The target is a DUF2508 family protein from Anaerotruncus colihominis: MFKSRQKGKEHMNISTLECIHKLLKDKTEEINKKEREAQKLLYELQESDTADESLIKKQETIANAYEKYYIKLVRALNDFVDQDW

The starting binder is a nanobody, numbered sequentially along its chain: QVKLQESGGGLVQPGESLTLSCAVSVRFAFYNPMGWYRQAPGKQREMVASIIGNGNTNYLDSVKGRFTVSRDNTKNTVKLQMNSLKPEDTAIYYCNARDFESFRGQDYWGQGTQVTVSS

In silico complex, binder last:
């Protein structure tokens, strides 16, 4: 097993912690990209002469959902690295 | 080595404005959040403003509407615009960046810049 920590409350081995951290970081980057793409499409629809108002509202909902999710993932990543591992 | 260097502090009168700037020696996509803390004599260090990768910000309630944090990745800078300054804002202001490269995390801090608001 890994040698960096022997004892502590609910400590996991280093390779497992690195794996979880990578998953959180990768998902955060993925959702950041999806948010940027959703905001770009929203902007394009808002600038369109022919865009349906219902479509604009749907796209706004999608962009806001990704924005909220990105914020939550950043918070989760901060909480993870702040644990006393 | 990552180094954070604050500038822009000084002595001002109530109601005046200051802009704090923080130069970051290494541009990181992984600094998230970045921001500003302050510490007044005899008090604990407190978060004043933070900004994350998508531009979303968070503020201490007592500074909302007066302070604005911004981030310029092309210049490796983060700034704090402080308007309508009050004597209560007197403190040492520290730039902070959180590095997520490791699961243990790493906070980087500047040396601080003094802001004094006197009547």
């Amino acid at each position: 097993m890994f040698k960096s920590r022997q004892k502590g409350k609910e400590h996991m081995n280093i390779s497992t912690l690195e794996c979880i951290h990578k998953l959180l970081k990768d998902k955060t980057e993925e959702i950041n990209k999806k948010e940027r793409e959703a905001q770009k499409l929203l902007y394009e629809l808002q600038e369109s002469d022919t865009a349906d108002e219902s479509l604009i509202k749907k796209q706004e909902t999608i962009a806001n959902a990704y924005e909220k999710y990105y914020i939550k993932l950043v918070r989760a990543l901060n909480d993870f690295v702040d644990q006393d591992w | 080595q990552v180094k954070l260097q604050e500038s822009g502090g000084g002595l001002v009168q109530p109601g005046e404005s200051l802009t704090l700037s923080c130069a970051v020696s290494v541009r990181f996509a992984f600094y998230n959040p970045m921001g500003w803390y302050r510490q007044a004599p005899g008090k604990q260090r407190e978060m004043v403003a933070s900004i994350i990768g998508n531009g979303n910000t968070n503020y201490l309630d007592s500074v909302k509407g007066r302070f604005t944090v911004s981030r310029d990745n092309t210049k490796n800078t983060v700034k704090l615009q402080m308007n309508s300054l009050k004597p209560e804002d007197t403190a040492i202001y520290y730039c902070n960046a959180r590095d997520f490269e490791s699961f243990r995390g790493q906070d980087y801090w500047g040396q601080g810049t003094q802001v004094t608001v006197s009547s």

The site is mostly helical. Target Leu17, Glu18, His21, Lys25 and Glu35 lie along one stretch, and Tyr70, Ile71, Val74, Leu77, Asn78, Phe80, Val81 and Asp82 along another, with Trp85 in the loop beyond. All structures and binding outcomes here come from computation, and none has been measured. Each mutant is compared with the parent, the best design so far. Mutated residues are the binder's, and the partners they touch are the target's.

The first mutant combines G53V and N54F in CDR2. Gly53 grazes target Tyr70, while Asn54 hydrogen-bonds to Glu35 and rests against Glu35 and Tyr70. With this pair in place, the binder is predicted to bind more loosely, and the parent stays. No reliable pose emerges. Phenylalanine cannot donate that hydrogen bond, and valine may crowd the loop.

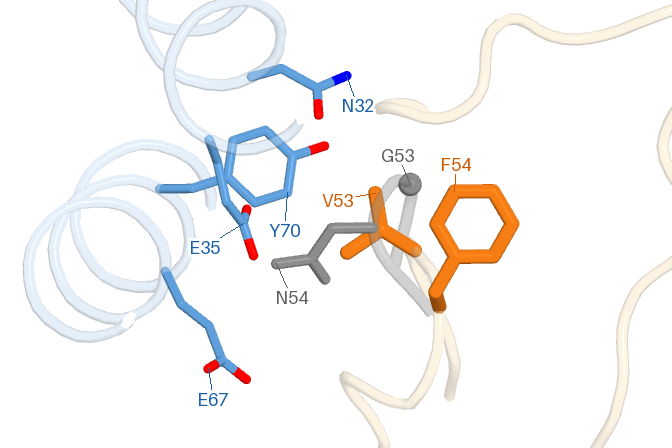
G53V and N54F on the parent's pose near target Glu35 and Tyr70, with old side chains gray, new ones orange and target residues blue. Here and below, any dashes link polar atoms that lie close in one sampled model; the text follows the consensus of the predictions, so the two can differ.

Next come F30V, N32D and P33L in CDR1, with R98Y in CDR3. Phe30 and Pro33 brush target Glu29 and Asn78, respectively. Binder Asn32 hydrogen-bonds to Tyr70 and Asn78 and touches Val74, while Arg98 bonds to Asn78 and forms a salt bridge with Asp82. The set weakens predicted binding and is dropped. Its placement is uncertain, and losing the arginine's charge pairing is one possible cause.

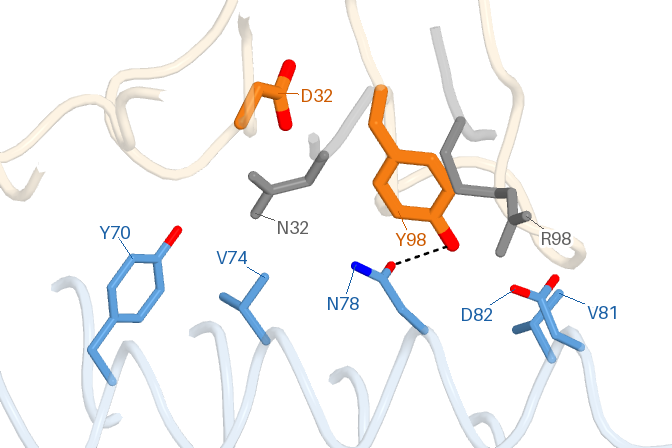
R98Y and N32D with target Tyr70, Val74, Asn78 and Asp82.

F30D and R104W replace the ring that brushes target Glu29 and an arginine bonded to the Trp85 backbone. A quick pass suggests the pair helps predicted binding, so it becomes the parent. Asp30 forms a salt bridge with Arg36, binder Tyr31 gains a backbone hydrogen bond to Tyr70, and Trp104 only skims Val81. A small polar residue may suit this charged edge better than a ring, though neither mutation is isolated.

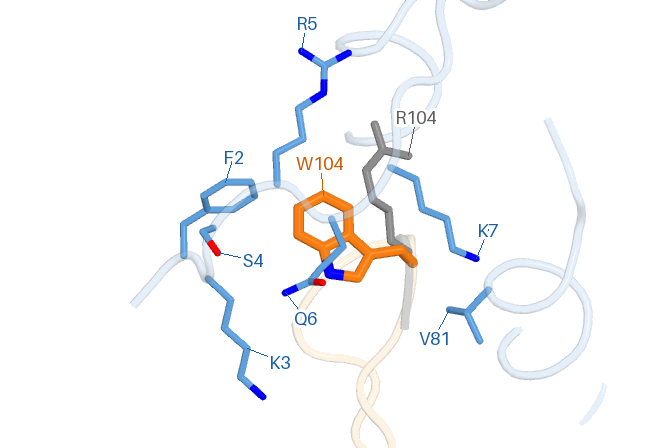
R104W with target Val81 and the segment from Phe2 to Lys7.

I52P and G105N alter an isoleucine lying against target Tyr70 and Val74 and a glycine just reaching Val81. Applied to this binder, they are predicted to be strongly detrimental and are discarded. No dependable pose results. Both could distort the backbone, since proline restricts it and glycine allows unusual turns.

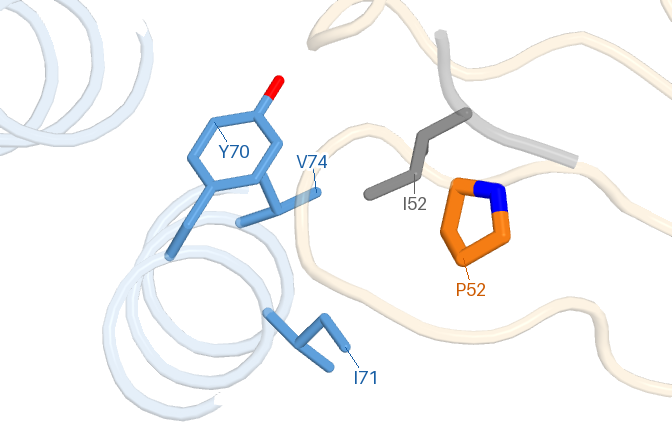
I52P on the parent's pose, beside target Tyr70, Ile71 and Val74.

F103I changes a CDR3 ring nestled among target Ile14, Leu17, Glu18, His21 and Phe80. With this mutation, the binder is expected to bind more tightly, making it the new parent. Ile103 keeps those partners and adds a backbone hydrogen bond to Lys9, while binder Trp104 gains Lys9 and Ile14. A compact hydrophobic side chain probably lets the loop settle better.

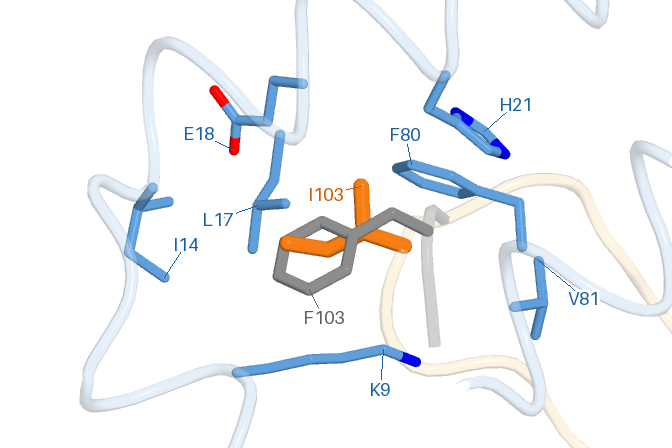
F103I among target Lys9, Ile14, Leu17, Glu18, His21 and Phe80.

F100M comes with D107N. Phe100 lies against target Leu77, Asn78 and Val81, its backbone bonded to His21, while Asp107 has no lasting partner. The pair improves predicted binding and is carried forward. Met100 keeps the same contacts and binder Gly105 gains a backbone hydrogen bond with Val81, although the Lys9 contacts and Ile103's contact with Ile14 go. Flexible methionine may fit more easily, but the loss of charge at 107 could also contribute.

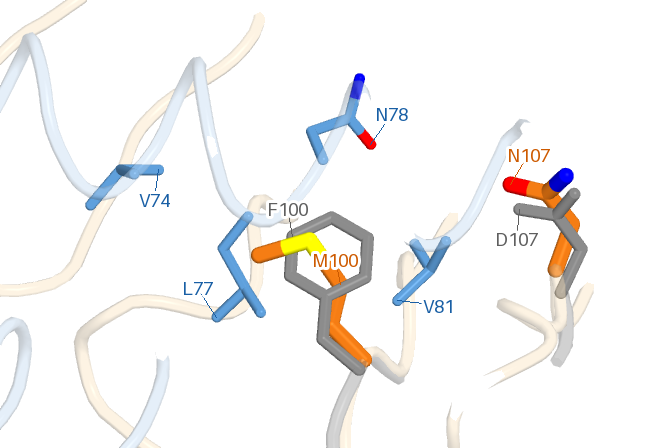
F100M and D107N, with target Val74, Leu77, Asn78 and Val81.

N54S, M100L, S102D and I103N follow. Asn54 holds target Glu35, Met100 covers Leu77 and Val81, the Ser102 backbone bonds to His21, and Ile103 sits by Leu17 and Phe80. The set seems to hurt modelled binding badly, so the parent stands. No pose is convincing. A polar asparagine in the largely hydrophobic seat at 103 is one suspect among several.

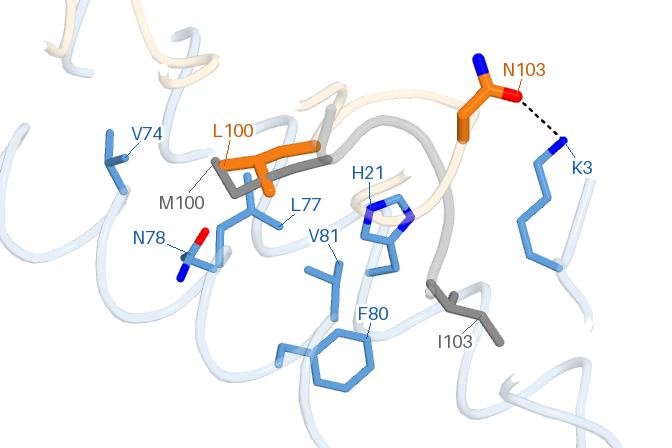
M100L and I103N with target His21, Leu77, Phe80 and Val81.

The next mutant carries M34L, N56S, T57A and D99S. Of the old residues, only Asn56 steadily touches the target, at Ile71. These mutations are predicted to be beneficial, and all pass into the parent. Ser56 still meets Ile71 and the others remain out of steady contact, so the contacts do not explain the gain.

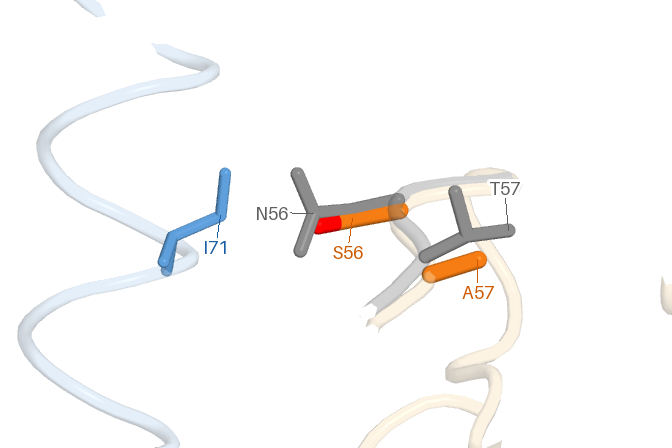
N56S and T57A, with target Ile71.

I52L and I103T change both isoleucines. Ile52 rests on target Tyr70 and Val74, while Ile103 now contacts Trp85 as well as Leu17, Glu18, His21 and Phe80. With both in place, the binder is expected to bind far more loosely, and the parent is kept. The pose shifts, leaving Leu52 hardly touching Tyr70 and Thr103 displaced toward Lys68 and Ile71. Shape and hydrophobic bulk probably matter at these positions.

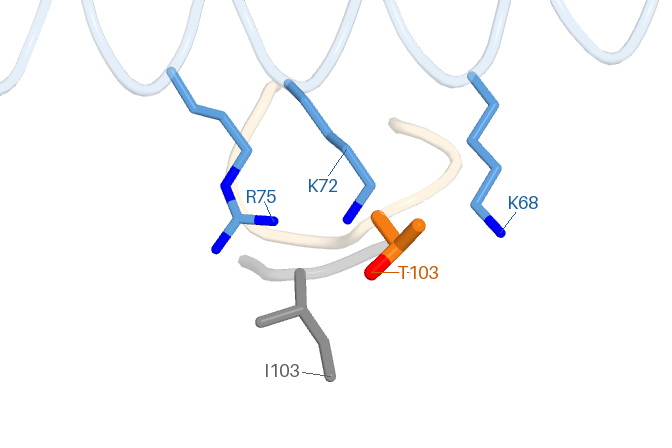
I103T with the parent laid onto the mutant's pose, near target Lys68, Lys72 and Arg75.

Y31F, N54W, I103V and G105Y span all three loops. Tyr31 lies across target Lys25, Thr28, Glu29, Tyr70 and Leu77, Asn54 bonds to Glu35, Ile103 reaches Phe80 and Trp85, and Gly105 pairs with the Val81 backbone. The set greatly weakens predicted binding and is rejected. Phe31 loses Tyr70, Trp54 moves to Arg36, Val103 loses Phe80 and Trp85, and Tyr105 leans on Val81 and Asp82 without the backbone bond. Binder Ile52 also leaves Tyr70 and Ser56 leaves Ile71, suggesting a general loosening.

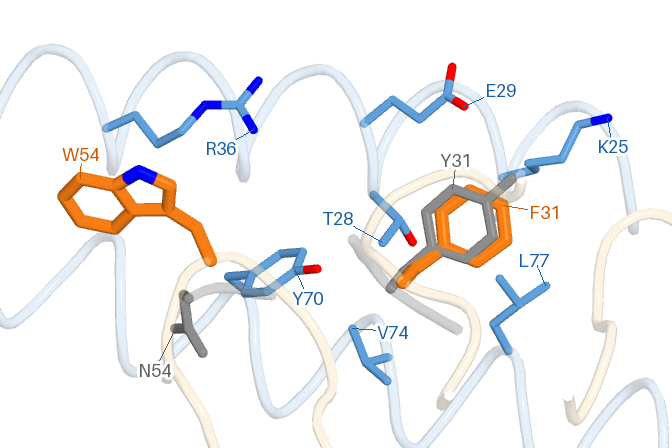
Y31F and N54W with target Lys25, Thr28, Glu29, Arg36, Tyr70 and Leu77.

D30Q and S56L replace the aspartate paired with target Arg36 and the serine against Ile71. The pair appears to hurt predicted binding severely and is not kept. Gln30 makes only glancing contacts, Leu56 stays on Ile71, and binder Asn54 loses Glu35. The larger side chains may nudge CDR2 out of position.

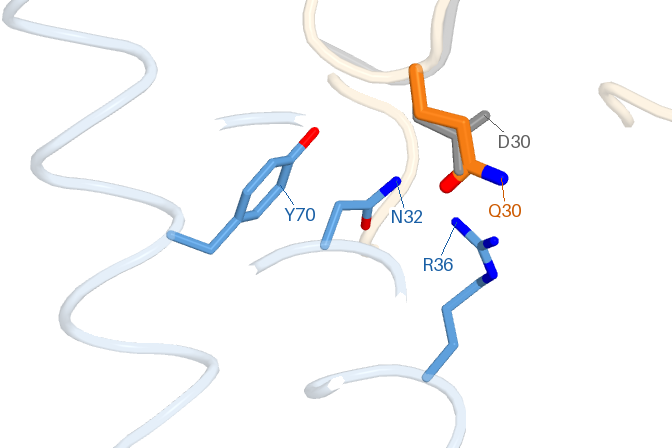
D30Q beside target Asn32, Arg36 and Tyr70.

M100R alone changes the methionine on target Leu77, Asn78 and Val81. It is predicted to be highly detrimental, so Met100 stays. The mutant has no trustworthy pose, probably because this mostly nonpolar patch cannot compensate for burying a charge.

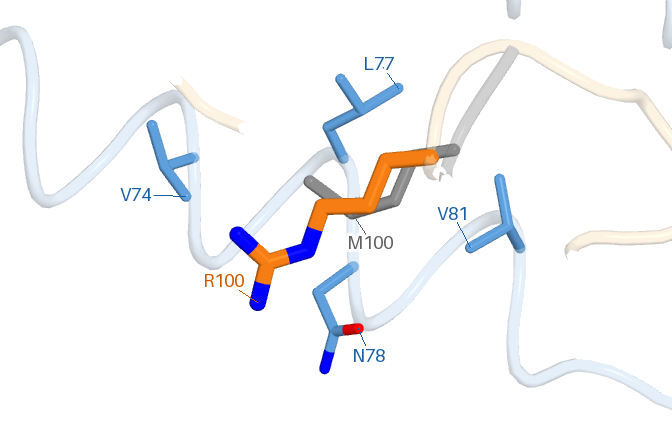
M100R on the parent's pose, with target Val74, Leu77, Asn78 and Val81.

Y31N is then paired with M100R, replacing the ring that spans target Lys25 to Tyr70 and the methionine on Leu77 and Val81. This binder is expected to bind much more loosely and is set aside. Again no pose is reliable. M100R does as much by itself, so the effect of Y31N is unknown.

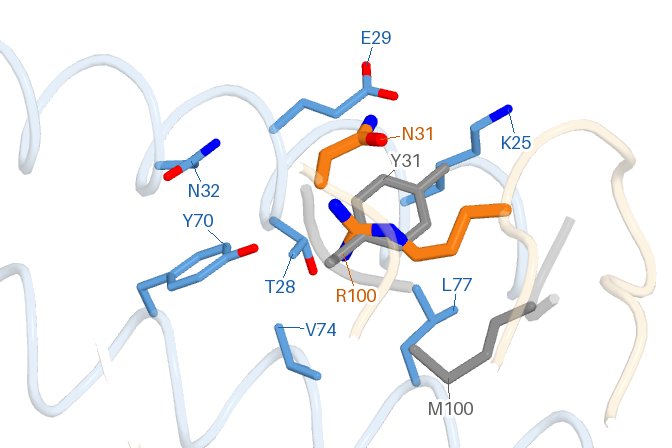
M100R and Y31N with target Lys25, Thr28, Glu29, Tyr70 and Leu77.

S56N, M100Y, S102T and I103F alter residues touching target Ile71, Leu77, His21 and Phe80, respectively. Together they sharply weaken predicted binding, and the parent remains. Asn56 and Thr102 keep their contacts and Tyr100 adds a hydrogen bond to Asp82, but Phe103 lacks Phe80 and Trp85. Binder Arg98 loses its bond to Asn78, Trp104 leaves Trp85, and Glu101 approaches the like-charged target Glu29. The rings may be too bulky for this arrangement of CDR3.

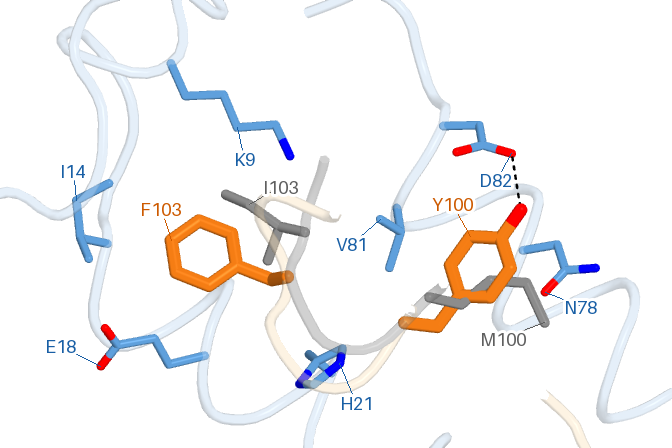
I103F and M100Y with target Ile14, Glu18, His21, Asn78, Val81 and Asp82.

Y31S, N54I, S56Y and R98Y change the ring on target Tyr70 and Leu77, the hydrogen bond to Glu35, the contact with Ile71 and the salt bridge to Asp82. The set looks very harmful to modelled binding and is dropped. No clear pose forms, and with so much altered, no single cause can be assigned.

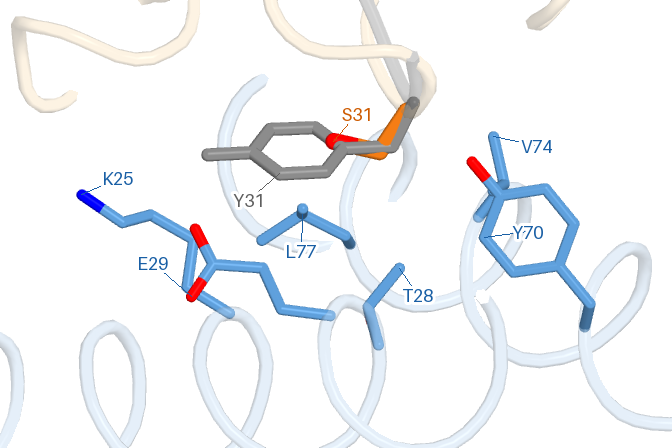
Y31S on the parent's pose, with target Lys25, Thr28, Glu29, Tyr70 and Leu77.

D30S alone replaces the aspartate paired with target Arg36. It is predicted to be roughly neutral, and the parent keeps Asp30. Ser30 hydrogen-bonds to Tyr70, binder Tyr31 stops packing on that residue, and Glu101 gains a backbone bond to Lys25. Another polar contact can apparently stand in for the salt bridge.

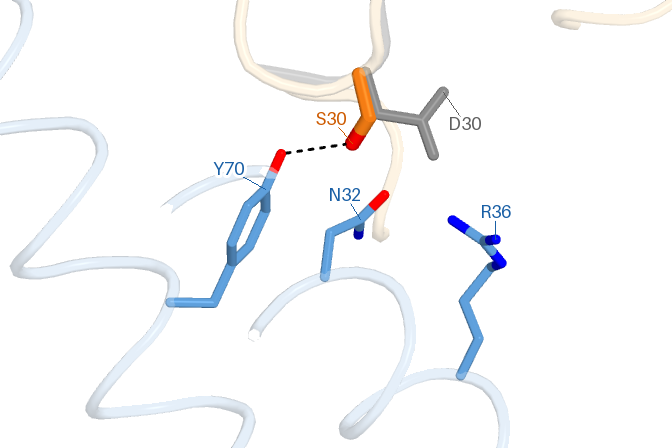
D30S near target Asn32, Arg36 and Tyr70.

D30L replaces the same partner of target Arg36. With leucine there, the binder is expected to bind more loosely, so the parent is unchanged. Leu30 only grazes target Asn32, Arg36 and Tyr70, while Tyr31 and Glu101 change as they do with serine. The likely difference is that leucine offers no polar bond in return.

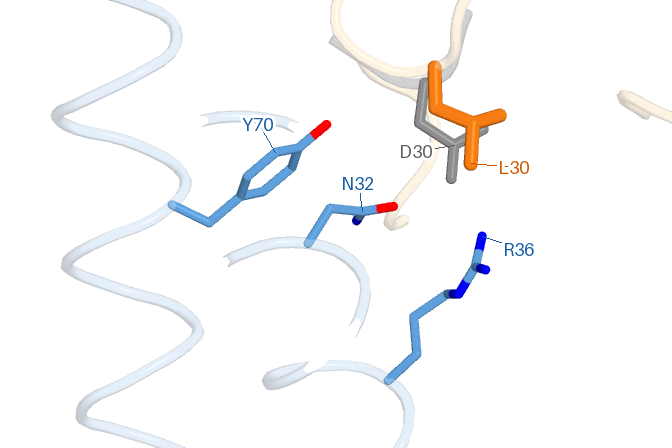
D30L with target Asn32, Arg36 and Tyr70.

S102R changes a serine whose backbone bonds to target His21. It has little effect on predicted binding and is not adopted. Arg102 keeps that bond, which suggests the side chain matters little here.

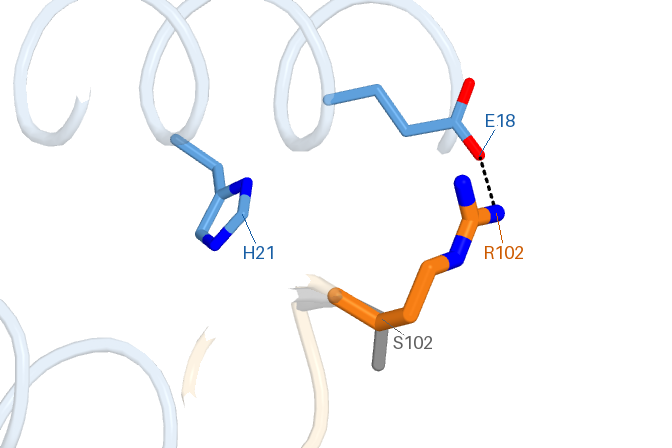
S102R beside target Glu18 and His21.

D30L, I52Y, S102K and G105L alter the salt bridge to target Arg36, the packing on Tyr70 and Val74, and the backbone bonds to His21 and Val81. The set appears to hurt predicted binding greatly, and the parent holds. No credible pose is found. D30L is already unfavorable alone, and extra bulk at 52 or 105 may add to the damage.

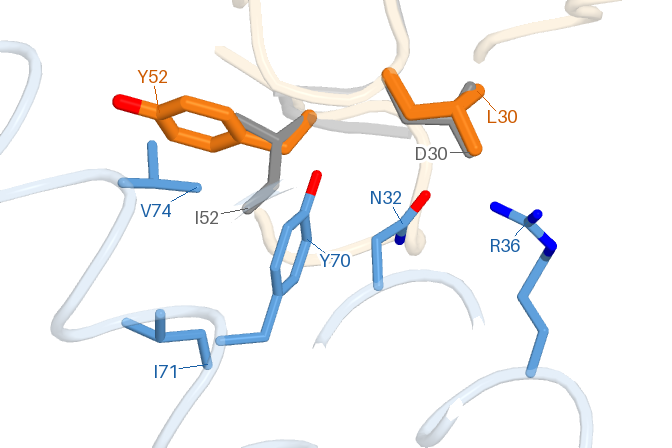
I52Y and D30L on the parent's pose, with target Arg36, Tyr70, Ile71 and Val74.

The best design carries F30D, M34L, N56S, T57A, D99S, F100M, F103I, R104W and D107N. It is predicted to bind far better than the start, with a confidently modelled interface: QVKLQESGGGLVQPGESLTLSCAVSVRFADYNPLGWYRQAPGKQREMVASIIGNGSANYLDSVKGRFTVSRDNTKNTVKLQMNSLKPEDTAIYYCNARSMESIWGQNYWGQGTQVTVSS

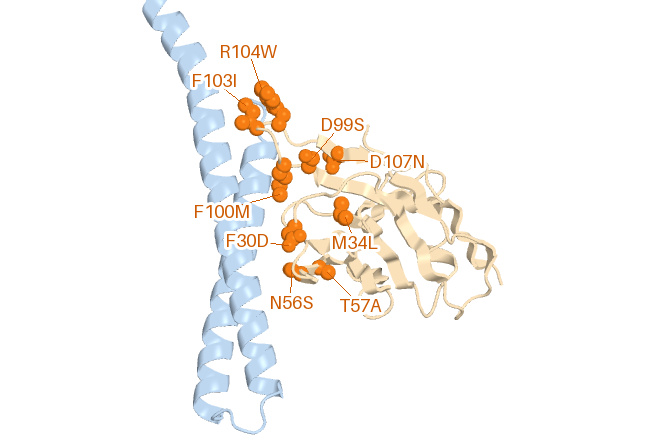
The final complex, with the target pale blue, the binder pale orange and side chains that differ from the start as orange spheres.

Against this target, the predictions favor compact or flexible hydrophobic side chains in CDR3: isoleucine at binder position 103 against target Leu17, His21, Phe80 and Trp85, and methionine at 100 on Leu77 and Val81. At position 30 they favor a small polar residue, either aspartate for target Arg36 or serine for Tyr70. Position 102 tolerates serine or arginine, since it binds through its backbone.

The modelled interface also rests on binder Tyr31 and Ile52 around target Tyr70, Asn54 at Glu35, Ser56 at Ile71, Arg98 at Asn78 and Asp82, Glu101 at Lys25, Trp104 at Trp85 and Gly105 at Val81. None of these is mutated alone, so their individual worth is uncertain. The predictions argue most directly against arginine at 100, leucine at 30 and phenylalanine at 103, and more tentatively against replacing Tyr31, Ile52, Asn54, Arg98 or Gly105.